# Mutating a minibinder against a Bacillota PPC domain-containing protein

Target, a PPC domain-containing protein from Bacillota: MKVKEFKQGRTFMGRLPKGEDLLTSIEAIAKEKEIKVARVELIGVVENAVVGFFQHDKKQYKPIKIDEHMEIVNAVGNISQKDGEIKAHIHITLGDQDGNTYSGHLMEGSNIFAGEIVMQELVGPELHRKYDESTGISLWDIN

Starting binder, 63 residues: VYRLSEEDQEYVLRLLLRRARRGGSFRSVVDMLIEYGFADPDNEDELIAQLEQIMRDNGIEFR

Predicted complex (target, then binder):
């Protein structure tokens, strides 16, 4: 098992900008506040969404485009780094007007209608993602 | 012959516009599109050619 110890740092709560991309807005907060490692939670509404399902046999995501307004029932994830840049890794659960749910790996292309975010900075070693051949996913490089 | 669907071309256009405005790299768009299943790795050259055509048609430049 590979784990690292962190202490709690700063906590940010905020409102996400309508009309902007959800994934990159999360990353923009981290970049602006110079947060390198964080826990992320948010709720809200998207105008549309794009989520991915990781296909094990292809080592690629399958994109799922949802072209309708959706409740963000929750979105949870983390901030870390890949190739020296801030990277948000978010899984999202969405609800439609009939109460059906859709979920997956949040991709760029999901436009914000309204969002309320909590970002909890974690103080400790940086977490850097590196391509892992056995899974086909960029995972934290932890010794 | 590999070709982006019309729906995927719209997604890709929006992605290119957004990443060019934010100061992203063209390479990062290619890598993202392959990771997210818009093209197989074997079709990278064909993907790049289509991205470049979309950029020319829409006046998009990275740096």
């Amino acid at each position: 098992m590979k784990v690292k110890e962190f202490k709690q740092g700063r906590t940010f709560m905020g409102r996400l900008p309508k009309g902007e991309d959800l994934l990159t807005s999360i990353e923009a907060i981290a970049k602006e506040k110079e947060i390198k490692v964080a826990r992320v939670e948010l709720i809200g509404v998207v105008e549309n969404a794009v989520v991915g399902f990781f296909q094990h046999d292809k080592k690629q995501y399958k994109p799922i485009k949802i072209d309708e307004h959706m409740e963000i029932v929750n979105a949870v994830g983390n901030i870390s780094q890949k190739d020296g840049e801030i990277k948000a890794h978010i899984h999202i659960t969405l609800g439609d007007q009939d109460g059906n749910t859709y979920s997956g790996h949040l991709m760029e292309g999901s436009n914000i209608f309204a969002g309320e975010i909590v970002m909890q900075e974690l103080v400790g070693p940086e977490l850097h993602r590196k391509y892992d051949e056995s899974t086909g996913i960029s995972l934290w490089d932890i010794n | 012959v590999y070709r982006l669907s019309e729906e995927d071309q719209e997604y890709v256009l929006r992605l290119l516009l957004r990443r060019a405005r934010r100061g992203g790299s063209f390479r990062s768009v290619v890598d993202m599109l392959i990771e997210y299943g818009f093209a197989d790795p074997d079709n990278e050259d064909e993907l790049i050619a289509q991205l470049e055509q979309i950029m020319r048609d829409n006046g998009i430049e990275f740096r």

All structures and binding outcomes here were predicted by computation, not measured.

## 1. R19I

Binder R19, in helix 1, formed a salt bridge with target E108. Variant R19I was annotated as affinity-lowering in the prediction, so the starting design stayed.

Isoleucine only grazed E108. Binder M32 and Y36 gained contacts with that glutamate, while Y11 and R18 stopped packing against it. The new contacts probably could not make up for the lost charge pair.

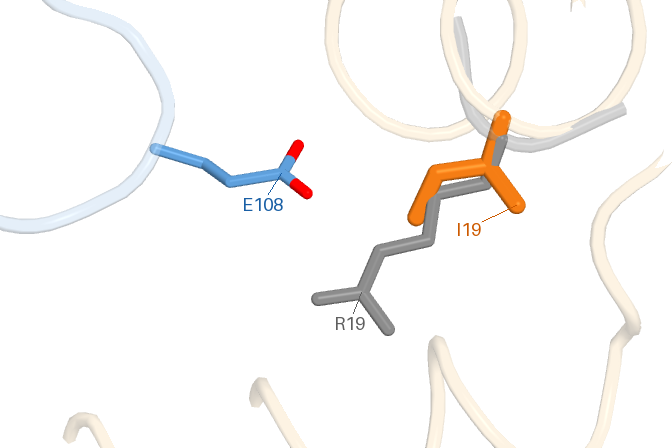
R19I beside target E108, with the old side chain gray, the new one orange and target residues blue. The close-ups each come from a single predicted structure, whose polar contacts are dashed; some don't hold up in repeat predictions, and the text doesn't count them.

## 2. E35A/F38M

Binder E35, in helix 2, lay against target Y61, their backbones hydrogen-bonded, while loop residue F38 touched target P63, K65 and M107. I'd call E35A/F38M a heavy loser for predicted binding, and it was dropped.

The variant could not be placed reliably on the target. Losing the aromatic ring may have mattered, but neither mutation was tried alone.

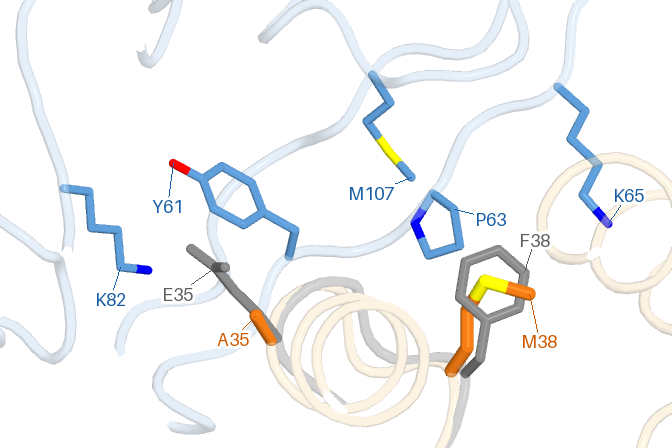
E35A/F38M laid onto the earlier design's pose, with target Y61, P63, K65, K82 and M107.

## 3. R22L/E35D

Looked at R22L/E35D next. Binder R22, in helix 1, rested against target T24, and E35 against target Y61. Predicted call: greatly enhanced binding, making this the best design so far.

L22 packed against target T24 and A28, and its backbone hydrogen-bonded to target K31. D35 kept the backbone bond to Y61 but lost the packing. Binder R19 gained a salt bridge to target E27, and binder E7 replaced D8 as the partner of target K65. Leucine plausibly suited the small threonine and alanine side chains on that target helix, though its contribution was not isolated.

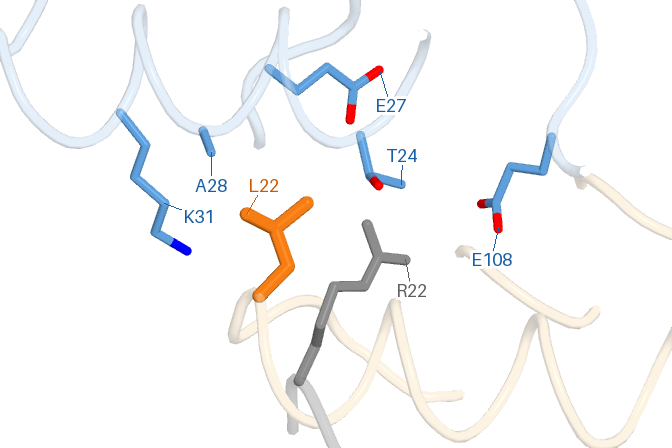
R22L with target T24, E27, A28, K31 and E108.

## 4. L15Y/G23Q

Binder L15, in helix 1, leaned on target E108, and the backbone of loop residue G23 hydrogen-bonded to target K31. Introducing L15Y/G23Q sharply decreased predicted affinity, and neither mutation was kept.

No dependable bound arrangement emerged. Tyrosine may have crowded the interface, or the loop may have needed glycine's flexibility.

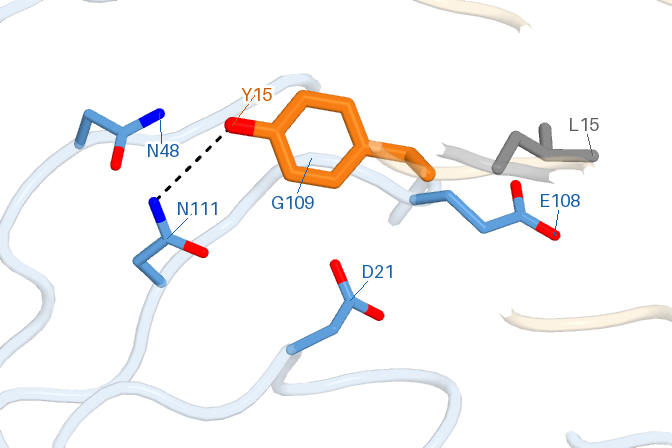
L15Y with target D21, N48, E108, G109 and N111.

## 5. R19E

Binder R19 now formed salt bridges with both target E27 and E108. Variant R19E behaved as a severely compromised binder in the model and was discarded.

Its placement was uncertain, but repulsion from the two glutamates was a likely cause. Together with R19I, this suggested that the site favored a positive charge.

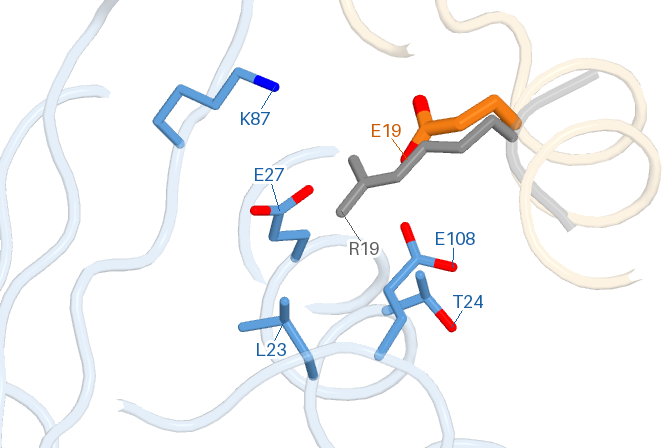
R19E laid onto the earlier design's pose, with target L23, T24, E27, K87 and E108.

## 6. S25N

Binder loop residue S25 hydrogen-bonded to target E85 through both backbone and side chain. S25N vs. the best design so far: predicted weaker, so serine stayed.

Asparagine made both kinds of bond too, and binder R18 gained packing against target E108. The contacts did not explain the decline.

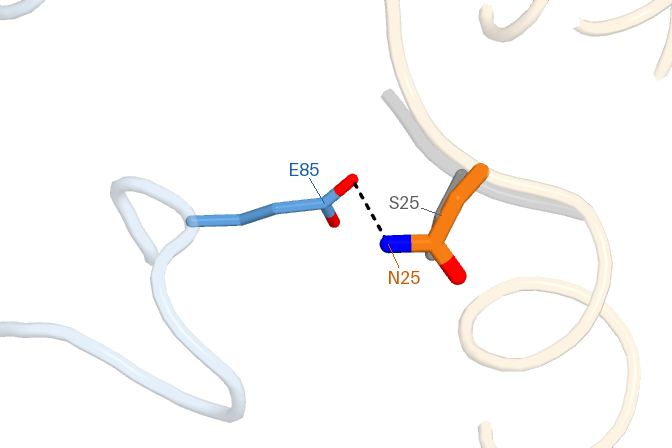
S25N with target E85.

## 7. G24N

Binder G24, in the same loop, only brushed target K31 and E85. Variant G24N was annotated as affinity-enhancing in the prediction and became the best design so far.

N24 hydrogen-bonded to E85 and lay against it, while binder R18 gained packing against target E108. A small polar side chain probably helped by reaching a carboxylate that glycine could hardly engage.

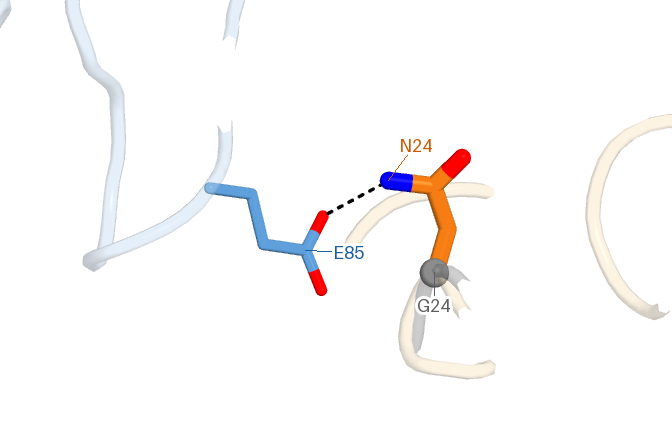
G24N with target E85.

## 8. L15K

Binder L15 still rested on target E108. I'd call L15K a loser for predicted binding by a wide margin, and it was not kept.

The model gave no trustworthy complex, despite the opposite charge nearby. The position may have needed nonpolar packing, and lysine would also have added positive charge beside binder R18 and R19.

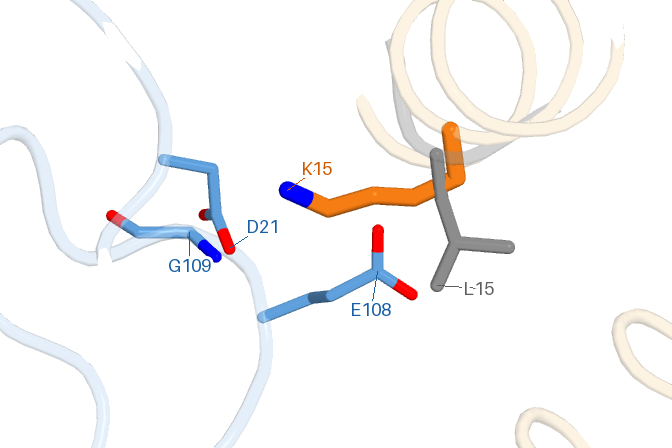
L15K with target D21, E108 and G109.

## 9. Q9R

Looked at Q9R, at a binder helix 1 position with no consistent target contact. Predicted call: essentially no effect on binding, and glutamine stayed.

Arginine found no lasting partner either, probably because the position lay outside the interface.

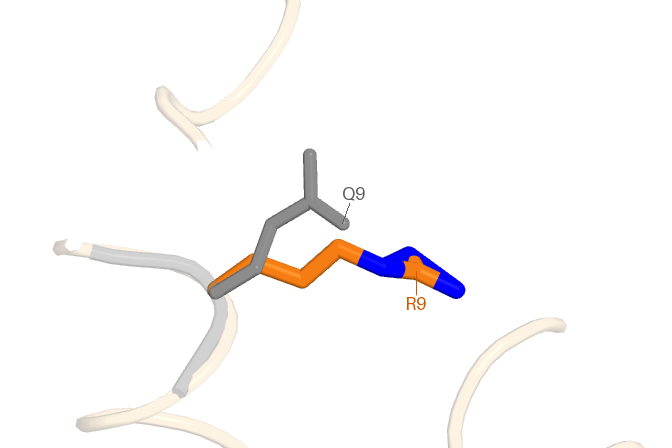
Q9R, with no target residue close enough to be drawn.

## 10. L15D/G37V

Binder L15 contacted target E108, and loop residue G37 lightly touched target Q60 and Y61. Introducing L15D/G37V greatly decreased computed affinity, and the pair was dropped.

The binding geometry was unresolved. Aspartate could have repelled E108, and valine could have strained the turn after helix 2, but their effects could not be separated.

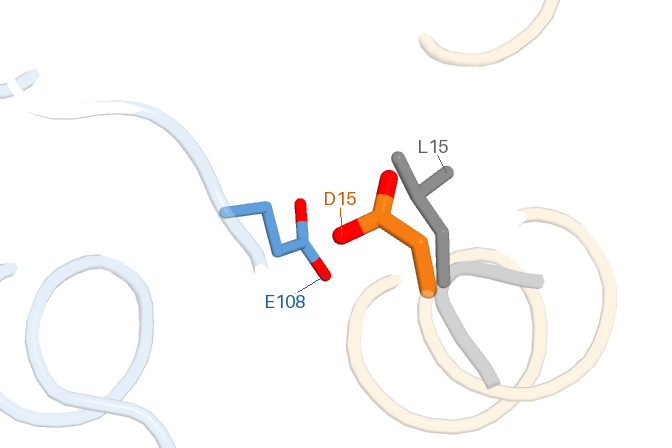
L15D laid onto the earlier design's pose, with target E108.

## 11. Y11N/R19K

Binder Y11, in helix 1, packed against target E108 and hydrogen-bonded to its backbone, while R19 paired with target E27 and E108. Variant Y11N/R19K behaved as a much poorer binder in the prediction and was set aside.

No reliable contacts could be read. Asparagine lacks tyrosine's ring and reach, and lysine keeps arginine's charge without its broad hydrogen-bonding group, so either might have loosened the hold on E108.

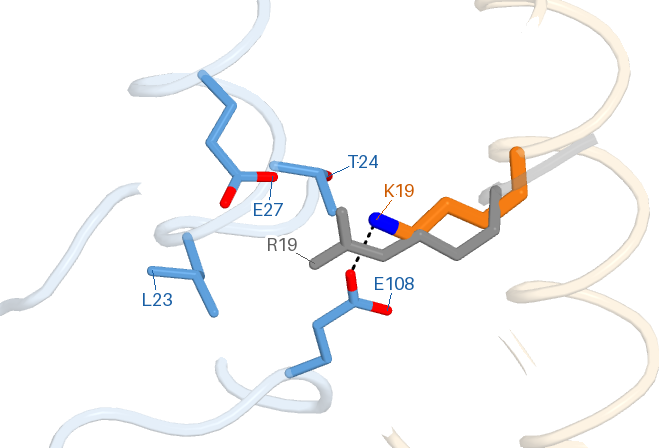
R19K with target L23, T24, E27 and E108.

## 12. L15V/Y36W

Binder L15 touched target E108, and Y36, in helix 2, touched target M107. L15V/Y36W vs. the best design so far: predicted stronger, and both mutations were carried forward.

V15 kept the E108 contact, and W36 spread across target L23, Y61, M107 and E108. Binder F38 gained packing against target P63, while binder R18 lost its packing against E108. The larger indole ring plausibly filled this mostly hydrophobic patch better, although valine may also have contributed.

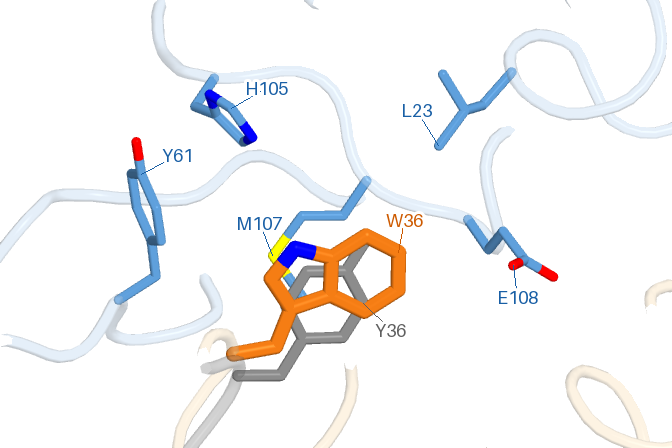
Y36W with target L23, Y61, H105, M107 and E108.

## 13. Y11K/I34S

Binder Y11 held target E108 through packing and a hydrogen bond, and the backbone of I34, in helix 2, bonded to target Q60. Variant Y11K/I34S was annotated as strongly affinity-lowering in the model and was rejected.

S34 preserved the backbone bond. K11 lost the E108 contacts and lay against target K65, another positive charge. Packing also disappeared between binder R19 and target E108, and between binder F38 and target P63. The contacts cast suspicion on the lysine without isolating it.

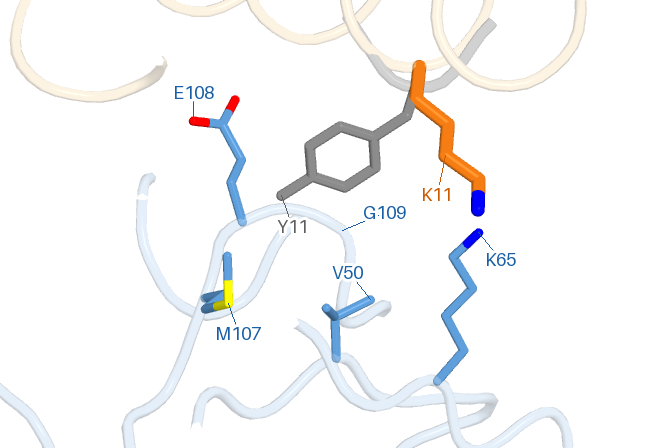
Y11K with target V50, K65, M107, E108 and G109.

## 14. Y11K

Binder Y11, the partner of target E108, was next mutated alone. I'd call Y11K a major loser for predicted binding, so tyrosine stayed.

K11 again sat near target K65, and binder R19 and F38 lost the same packing. This mutation was therefore enough for a large decline without I34S, probably because it traded a ring and a hydrogen bond for charge repulsion.

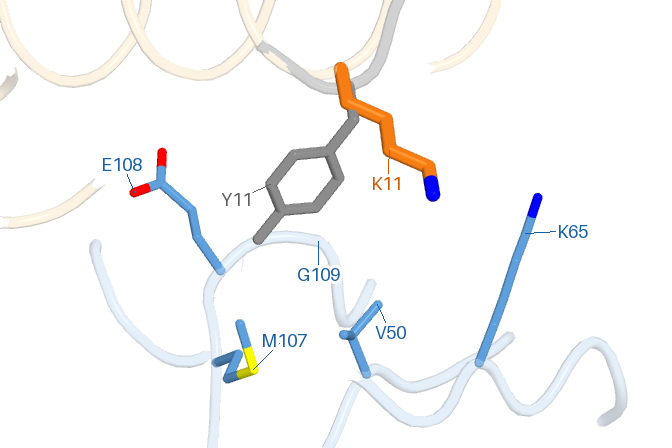
Y11K with target V50, K65, M107, E108 and G109.

## 15. D31E/F38Y

Looked at D31E/F38Y. Binder D31, in helix 2, sat near the similarly charged target D83, and F38 rested on target P63. Predicted call: binding about the same, so the pair was not adopted.

E31 gained a salt bridge to target K82 but remained near D83. Y38 kept the P63 contact, and binder W36 lost its packing against target Y61. Gains and losses may have cancelled.

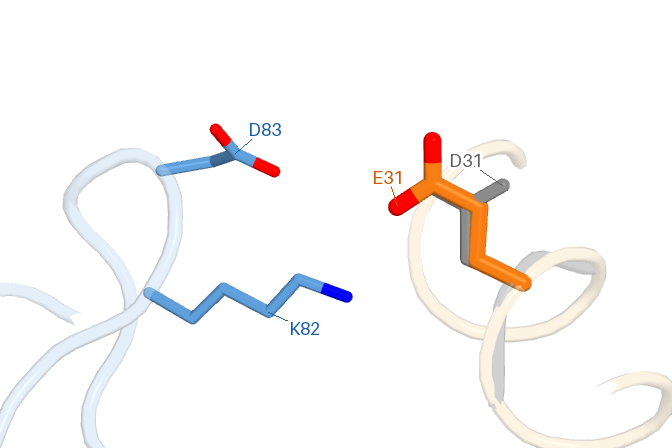
D31E with target K82 and D83.

## 16. L22M/W36I

Binder L22 contacted target T24, A28 and K31, while W36 covered target L23, Y61, M107 and E108. Introducing L22M/W36I decreased predicted affinity, and neither mutation was retained.

M22 kept leucine's contacts and added target E27, but I36 reached only M107. Binder R18 shifted its packing from target T24 to E108, and binder F38 left target P63. Reduced coverage at position 36 seemed the likelier cause, though methionine could not be excluded.

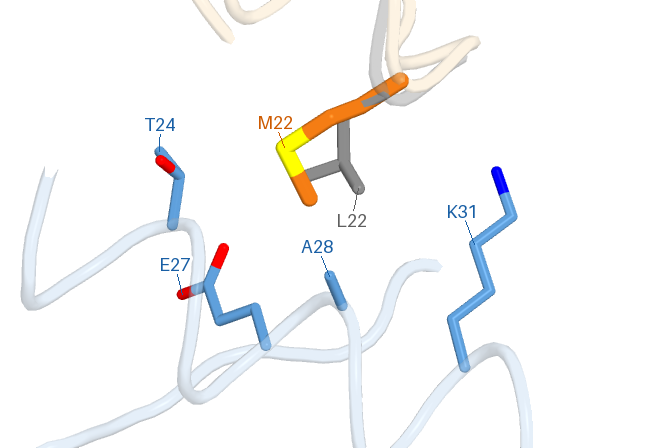
L22M with target T24, E27, A28 and K31.

## The final design

Variant 12 was the best overall. It carried L15V/R22L/G24N/E35D/Y36W and was predicted to bind far better than the starting design, with a confidently modelled interface.

Final binder: VYRLSEEDQEYVLRVLLRRARLGNSFRSVVDMLIDWGFADPDNEDELIAQLEQIMRDNGIEFR

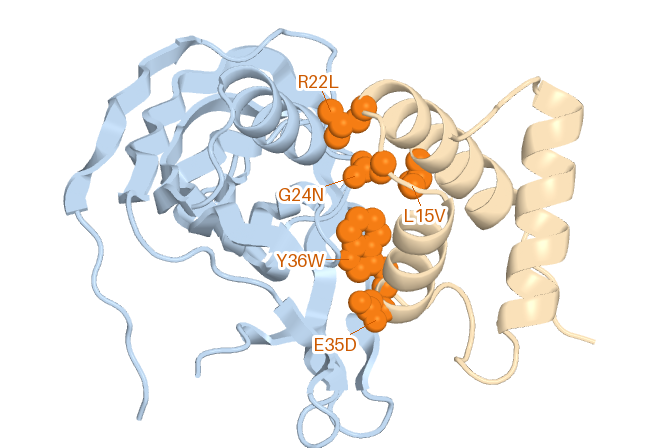
The whole final complex, with the target pale blue, the binder pale orange and side chains that differ from the start as orange spheres.

## What this target wants from a binder

The predictions favored surrounding target E108 with binder helix 1: tyrosine at 11 to bond to its backbone, a compact nonpolar residue at 15, and arginine at 19 to bridge it and target E27. Binder R18 also paired with E108 but was never mutated.

They also favored leucine at binder position 22 against target T24 and A28, and tryptophan at 36 across target L23, Y61 and M107, though each arrived with a second mutation. Binder N24 and S25 supplied hydrogen bonds to target E85, while the backbones of binder I34, D35 and A39 held the target strand at Q60 and Y61.

The predictions argued against lysine at binder positions 11 or 15, loss or reversal of the charge at 19, and asparagine at 25. Tyrosine or aspartate at 15, isoleucine at 36, a nonaromatic residue at 38 and replacement of G23 or G37 also looked risky, but were seen only in paired mutations.